# Substitutions in a nanobody modelled against a DUF6504 domain-containing protein

The target was a DUF6504 domain-containing protein from unclassified Austwickia, possibly a single domain of it.

Target sequence: MRCMNEPIAVVLDEDVPVAFTWRGRSYVVREVLDHWRERRAWWRTALEAGDLVAEDLEERVWRVAASPGRALATGVYDLGRSRAWRLVRIAD

Starting nanobody (the binder, numbered sequentially): QVQLQESGGGLVQPGGSLRLSCAASGSISGIILMGWYRQDPGKGRELVALIFSDGVTYYAGSVKGRFTISRDNAKNTVYLEMSSLKPEDTAVYYCNARQAAGGGSFADFWGQGTQVTVSS

Co-folded model of the target and the binder:
Amino acid sequence: MRCMNEPIAVVLDEDVPVAFTWRGRSYVVREVLDHWRERRAWWRTALEAGDLVAEDLEERVWRVAASPGRALATGVYDLGRSRAWRLVRIAD
Amino acid sequence: QVQLQESGGGLVQPGGSLRLSCAASGSISGIILMGWYRQDPGKGRELVALIFSDGVTYYAGSVKGRFTISRDNAKNTVYLEMSSLKPEDTAVYYCNARQAAGGGSFADFWGQGTQVTVSS
Repeated sequence: MRCMNEPIAVVLDEDVPVAFTWRGRSYVVREVLDHWRERRAWWRTALEAGDLVAEDLEERVWRVAASPGRALATGVYDLGRSRAWRLVRIAD
Repeated sequence: QVQLQESGGGLVQPGGSLRLSCAASGSISGIILMGWYRQDPGKGRELVALIFSDGVTYYAGSVKGRFTISRDNAKNTVYLEMSSLKPEDTAVYYCNARQAAGGGSFADFWGQGTQVTVSS
């Protein structure tokens, strides 16, 4: 898994990710593989917010199989949600 | 600002068809998706269909195969063709546009809504 920290626009259907946009390209979620909570590294939170707040230390992560654009081949993407959505990791 | 104008709602019998339109105007550069949501009184908005700037579409399971979303880029207008309408499709339908904003943020814009009523 390659680590990322990039903003994404996520579309939800009944609180489940069904699509996202990353770097101007649309991705359709084909399957939700897993869903868990992660503690964010406190130094990233401090840099991003300027202060540490307890609510900023956790992130809900969705691991999805998704296809870019109209492609049929899927990749695996970790979509993290705290106050905003970001792309956390991509499978190599 | 993005302004969204919906039209095409109304009363229709079960099994009937309607076409909703949503025209976007104003500062429309950077819109990454448009779509339709619907809402019953006292409930949250439910996703119906999406169309992304690259033409990818998504449909909620309850409408897949009955509804079609499309876009006319020359008119900055998105359409929802609804067929085989059912009483449970009765709702206020809202057009949505999501626009990329600086700093990794996105802004959502909403129309005023158009009523669709499916009743015999």

All structures were computed, and every statement about binding rests on a prediction rather than a measurement.

## F52D

The first mutant replaced F52 in the binder's CDR2, which lay against target A19 and S26, with aspartate. Predicted affinity fell sharply from the baseline, the starting design. No reliable binding mode emerged, perhaps because a small, charged group could not cover the strand surface beneath the ring.

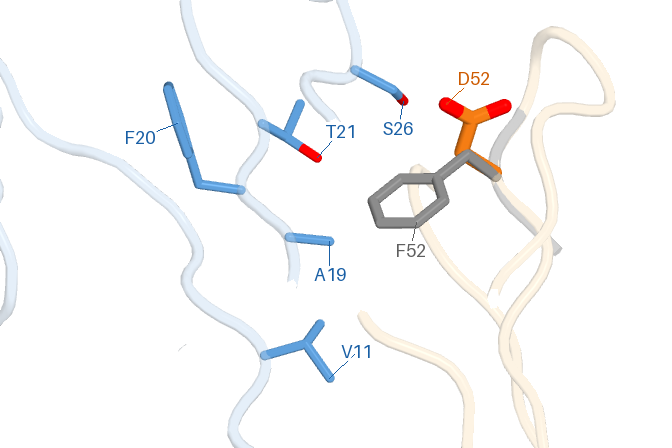
F52D overlaid on the baseline pose near target A19 and S26, with the old side chain gray, the new one orange and target residues blue. Here and below, any dashes link polar atoms that lie close in one sampled model; the text counts only contacts that most of the models share.

## L33A

Binder L33, in CDR1, only grazed target V11. Shortening it to alanine was expected to hurt. A33 made no lasting contact, and binder Y58 lost its hydrogen bond to target D13, suggesting an indirect effect on neighboring side chains.

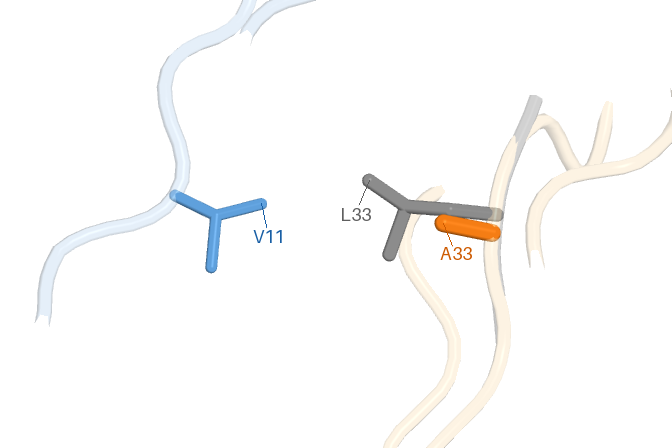
L33A with target V11.

## G55D, V56N and G104Y

In CDR2, the G55 backbone hydrogen-bonded to target R70, and V56 rested on target V28, G69 and R70; G104, in CDR3, brushed target P7. Substituting all three left predicted affinity essentially unchanged, and the baseline was retained. N56 hydrogen-bonded to target S26 and the G69 backbone, and Y104 settled against P7. However, D55 disengaged and binder I32 left target T21, so gains and losses may have cancelled.

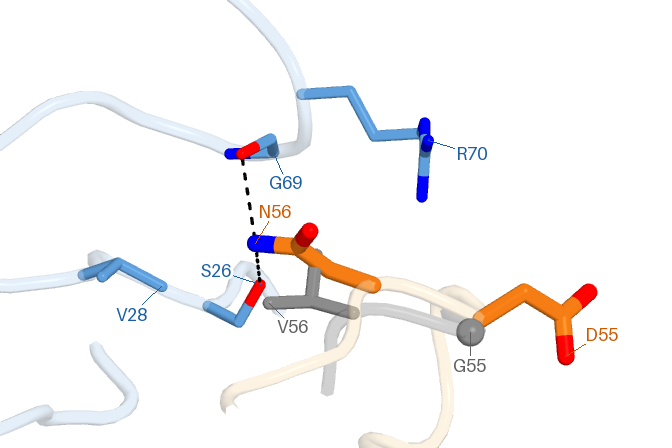
V56N and G55D with target S26, V28, G69 and R70.

## F52Y

Tyrosine added a hydroxyl to binder F52, the ring contacting target A19 and S26. The calculation strongly disfavored this mutant and could not place it with confidence. The site may lack room or a partner for the hydroxyl.

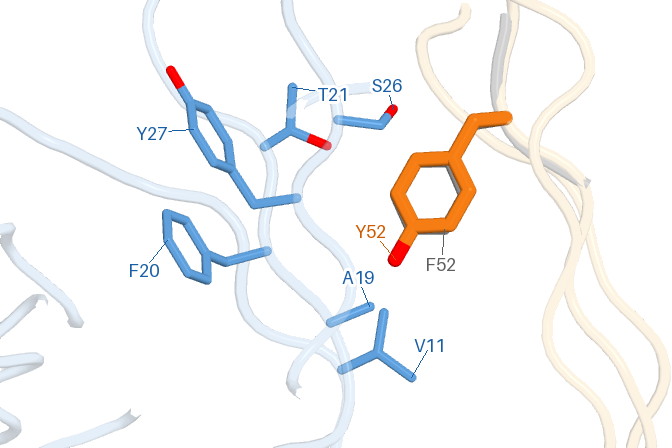
F52Y superimposed on the baseline pose near target A19, T21 and S26.

## G104F

Binder G104, in marginal contact with target P7, became phenylalanine. Predicted affinity rose, and this mutant became the baseline. F104 spread across target N5, E6, P7 and R86, probably burying surface that glycine could not reach. Aromatic rings commonly sit well against proline and arginine.

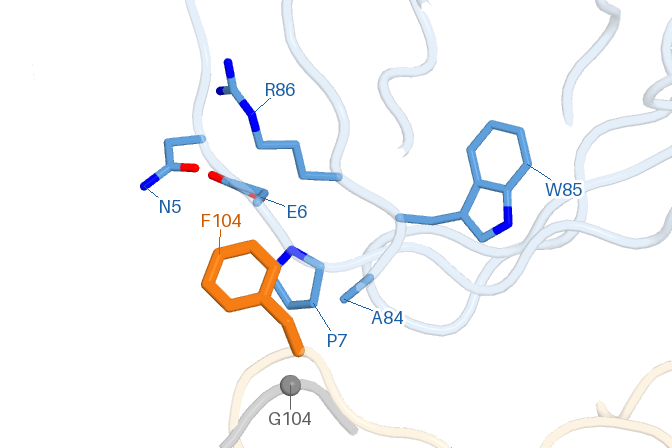
G104F with target N5, E6, P7 and R86.

## G103V

The adjacent CDR3 residue, G103, also skimmed target P7. Valine here was predicted to be severely damaging. Its contact with P7 remained marginal, so the contacts offered no explanation; the loop may need a backbone conformation that glycine adopts more easily.

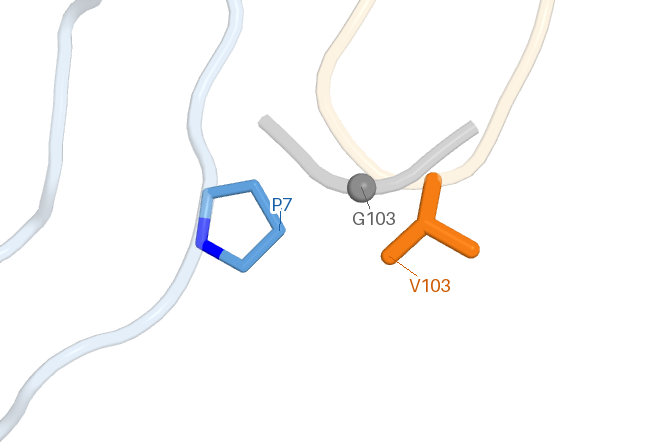
G103V with target P7.

## L33N, V56M and T57I

In the baseline, binder L33 lightly touched target V11, V56 lay on target G69, and T57 had no stable contact. The triple substitution was favored by the calculation and carried forward. M56 reached target S26, Y27, V28 and G69, whereas N33 still grazed V11 and I57 remained unengaged. Binder F52 traded target A19 for V11, and binder D54 gained contact with S26. Methionine's long, flexible chain plausibly contributed, but no substitution was isolated.

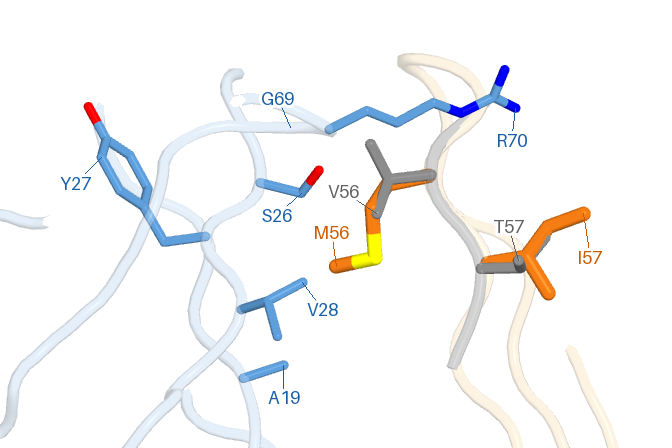
V56M and T57I with target S26, Y27, V28 and G69.

## A101V

A101, in CDR3, had no persistent contact with the target. Valine was predicted to be tolerated, with no clear gain, and was not kept. V101 likewise stayed out of the interface, which probably explained the neutral result.

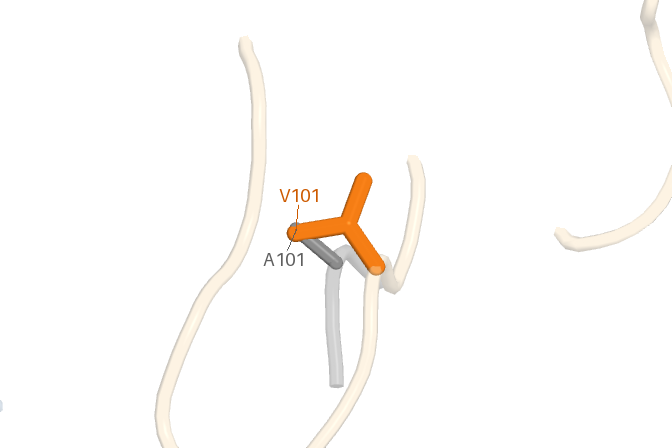
A101V, with no target residue near enough to be drawn.

## D54S

D54, in CDR2, lay against target S26 and hydrogen-bonded to both its side chain and its backbone. With serine, predicted affinity dropped steeply. The model found no dependable arrangement of the complex, possibly because a shorter, neutral side chain could not sustain both bonds.

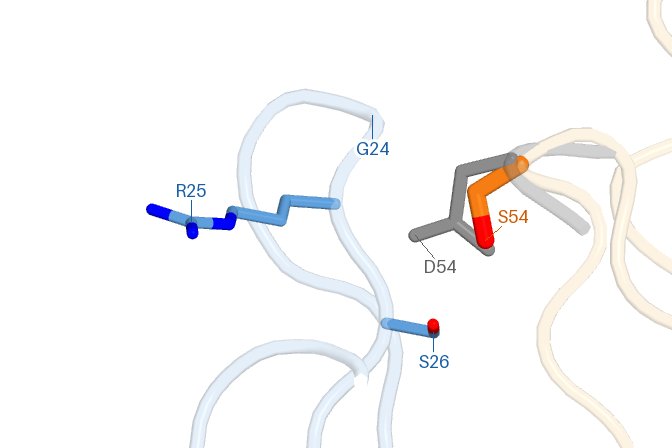
D54S overlaid on the baseline pose near target G24, R25 and S26.

## F104K

Lysine replaced binder F104, which covered target N5, E6, P7 and R86. The calculation disfavored the change. K104 kept only P7; a narrow chain presumably covered less surface than the ring, and its positive charge may have suited R86 poorly.

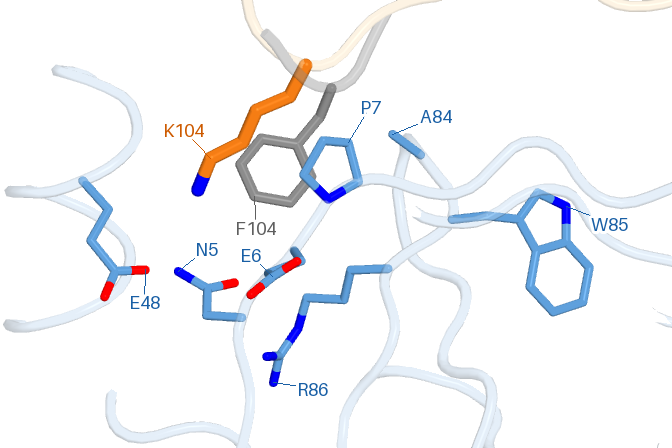
F104K with target N5, E6, P7 and R86.

## F104G

This mutant returned binder position 104 to glycine, removing the ring from target N5, E6, P7 and R86. The reversion was expected to hurt considerably, more than lysine had. G104 merely brushed target P7 and I8, supporting the inference that side-chain coverage mattered here.

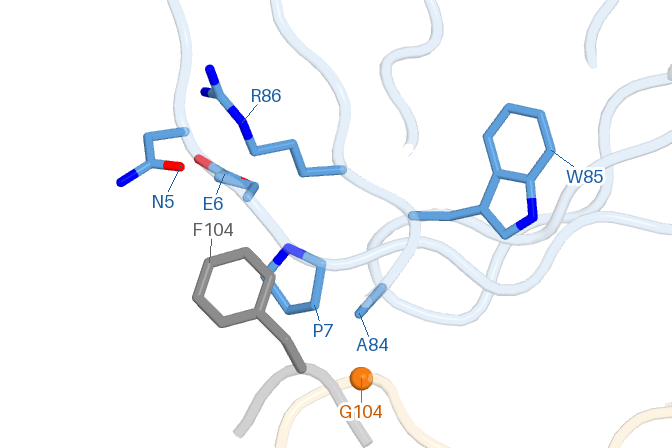
F104G with target N5, E6, P7 and R86.

## F52L

Binder F52, now resting on target V11 and S26, was exchanged for leucine. A large fall in predicted affinity followed, and the binder's placement became uncertain. Together with the aspartate and tyrosine mutants, this suggested a site needing both the flat shape and the nonpolar edge of phenylalanine.

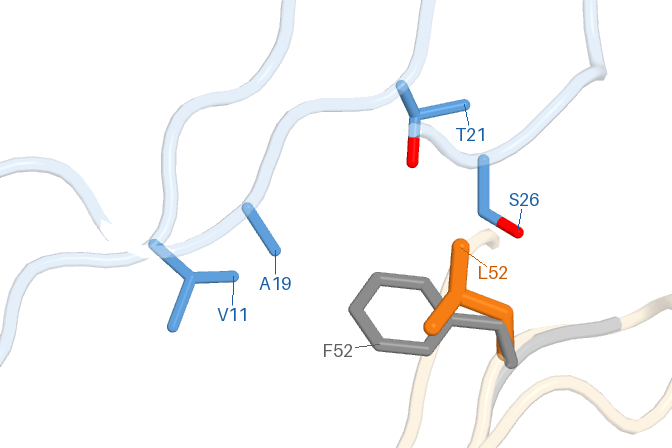
F52L superimposed on the baseline pose near target V11, A19 and S26.

## I32F, Y58L and R98T

I32 (CDR1) contacted target T21, Y58 (CDR2) lay on target V18 and hydrogen-bonded to D13, and R98 (CDR3) bonded to the target V10 backbone. Replacing all three was predicted to be highly damaging. F32 added target A9 to its T21 contact, but L58 retained only V18 and T98 disengaged. The lost hydrogen bonds were a likely cause, although individual effects could not be separated.

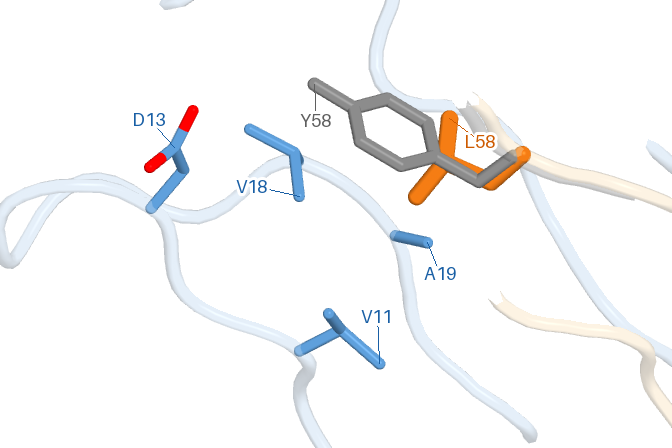
Y58L with target V11, D13, V18 and A19.

## F106W

F106, in CDR3, sat against target I8 and A9. Enlarging it to tryptophan was heavily disfavored by the calculation. W106 held both contacts, but binder F52 lost target V11 and binder F104 lost target N5 and E6. The bulkier ring may have shifted the binder.

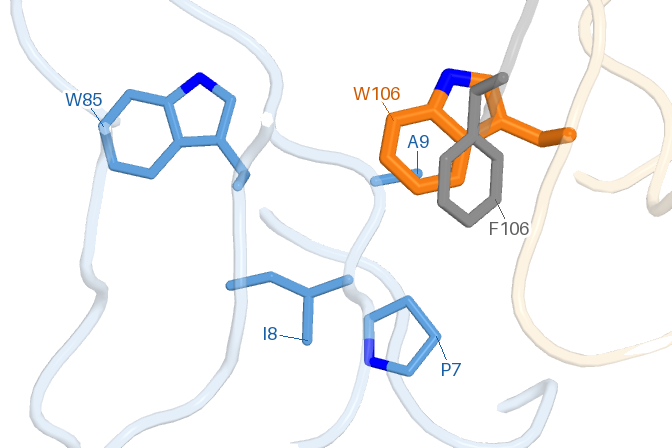
F106W with target P7, I8, A9 and W85.

## L50D

Aspartate replaced L50, a CDR2 residue resting on target V11. Predicted affinity fell markedly, and no trustworthy complex was obtained. Burying a carboxylate against valine would cost its hydration without supplying a polar partner, a plausible explanation.

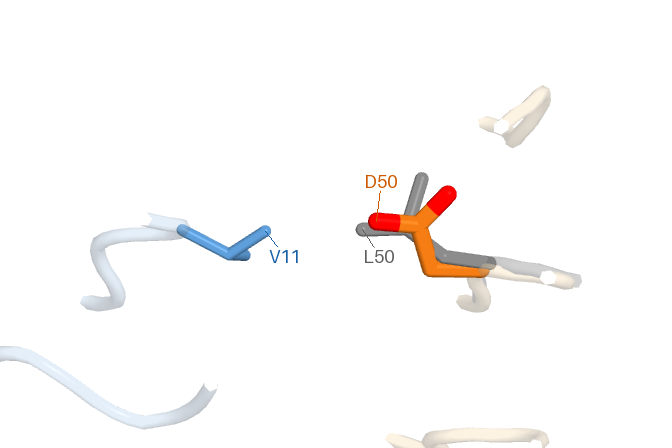
L50D overlaid on the baseline pose near target V11.

## A100N

A100, in CDR3, formed no stable contact with the target. Asparagine was predicted to be advantageous and entered the baseline. N100 formed none either, so the contacts did not explain the gain; an effect on loop conformation was possible.

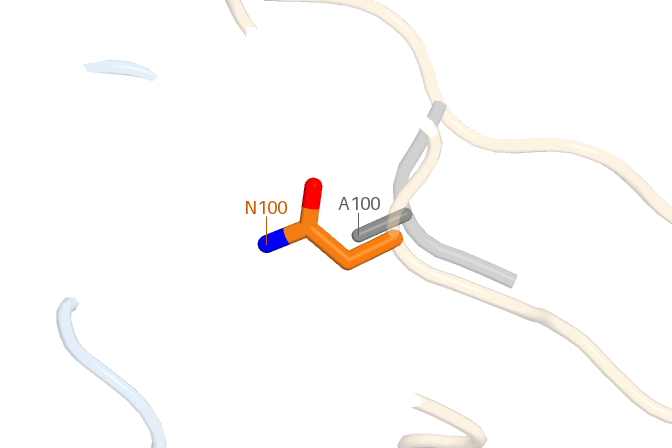
A100N, with no target residue within drawing range.

## I32T, G55K and Y58R

Binder I32 lay against target T21, G55 grazed target R70, and Y58 engaged target D13 and V18. The combined substitutions were expected to hurt greatly. The binding mode could not be established. Reduced nonpolar coverage, or a lysine near R70, might have been responsible, and any attraction between R58 and D13 apparently did not compensate.

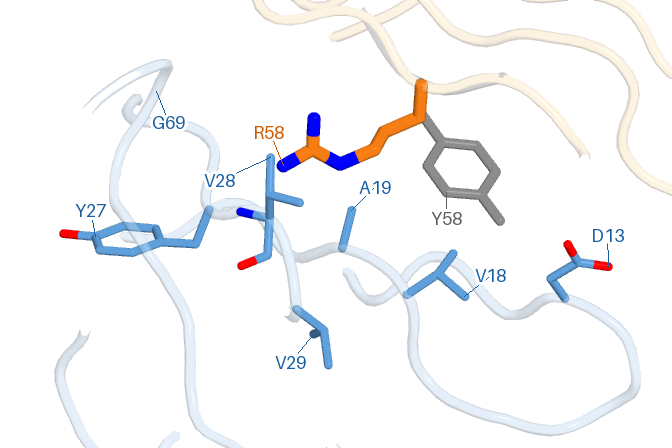
Y58R superimposed on the baseline pose near target D13 and V18.

## I32L, D54E and R98Y

Here binder I32 contacted target T21, D54 hydrogen-bonded to target S26, and R98 bonded to the target V10 backbone. The calculation placed the triple mutant far below the baseline. E54 preserved the S26 bonds, and binder F106 gained target P7. However, L32 only skimmed target A9 and T21, while Y98 leaned on A9 without the backbone bond. Either loss could have contributed.

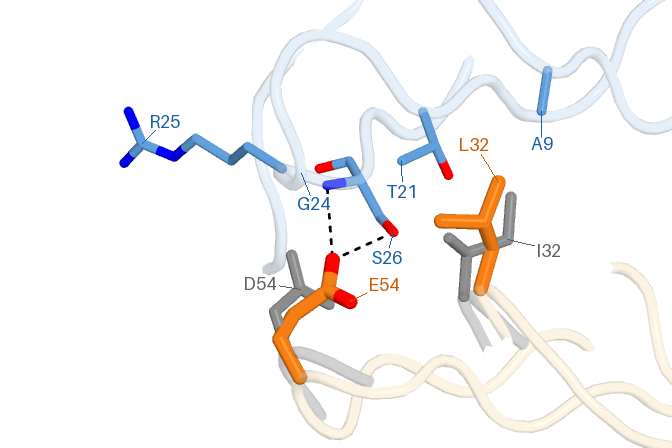
D54E and I32L with target A9, T21 and S26.

## M56T, R98E and G103P

Binder M56 covered target S26, V28 and G69, R98 bonded to the target V10 backbone, and G103 brushed target P7. Changing them together caused a large decline in predicted affinity. T56 lost V28, E98 only grazed target A9 and V11, and P103 disengaged. Elsewhere, binder L47 and F52 gained target D13 and A19, respectively, while binder I32 left T21 and D54 fitted less closely against S26. The missing backbone bond and a stiffened loop were both possible causes.

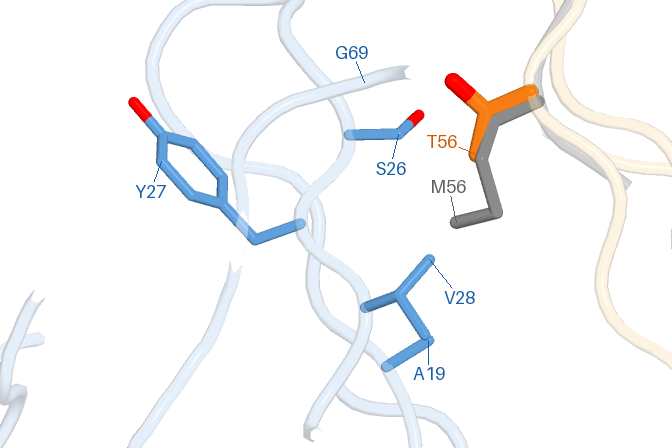
M56T with target S26, V28 and G69.

## What the target wants from a binder

The best design carried L33N, V56M, T57I, A100N and G104F. It was strongly favored over the starting nanobody by the calculation, and its interface was modelled with confidence.

Final sequence: QVQLQESGGGLVQPGGSLRLSCAASGSISGIINMGWYRQDPGKGRELVALIFSDGMIYYAGSVKGRFTISRDNAKNTVYLEMSSLKPEDTAVYYCNARQNAGGFSFADFWGQGTQVTVSS

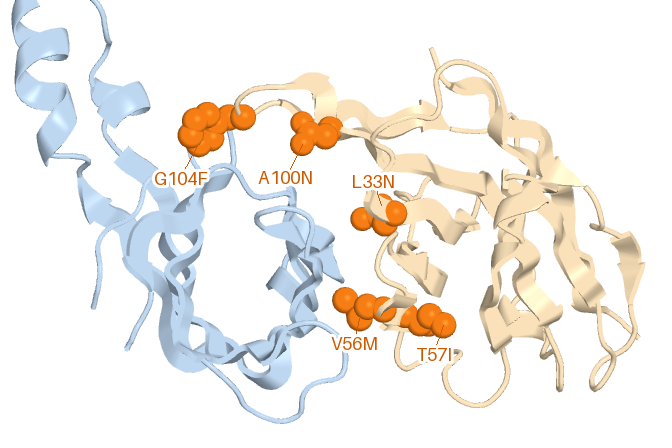
The final complex, with the target pale blue, the binder pale orange and side chains that differ from the start as orange spheres.

The predictions favored nonpolar coverage of the target's strands and adjoining loops. Single substitutions supported binder L50 on target V11 and three phenylalanines: F52 on V11 and S26, F104 on N5, E6, P7 and R86, and F106 on I8 and A9. Binder I32 on target T21 and M56 on S26, V28 and G69 extended this surface, but were varied only in combinations.

Hydrogen bonds complemented these contacts. A carboxylate at binder position 54 was preferred to serine for target S26. Binder Y58 bonded to target D13 and R98 to the V10 backbone; every mutant replacing either was strongly disfavored, though always with other substitutions present. Away from direct contact, the calculation preferred N100 to alanine for unclear reasons.

The predictions argued against charge at binder positions 50, 52 and 104, even conservative replacements of F52 or F106, alanine at 33, and valine in place of G103.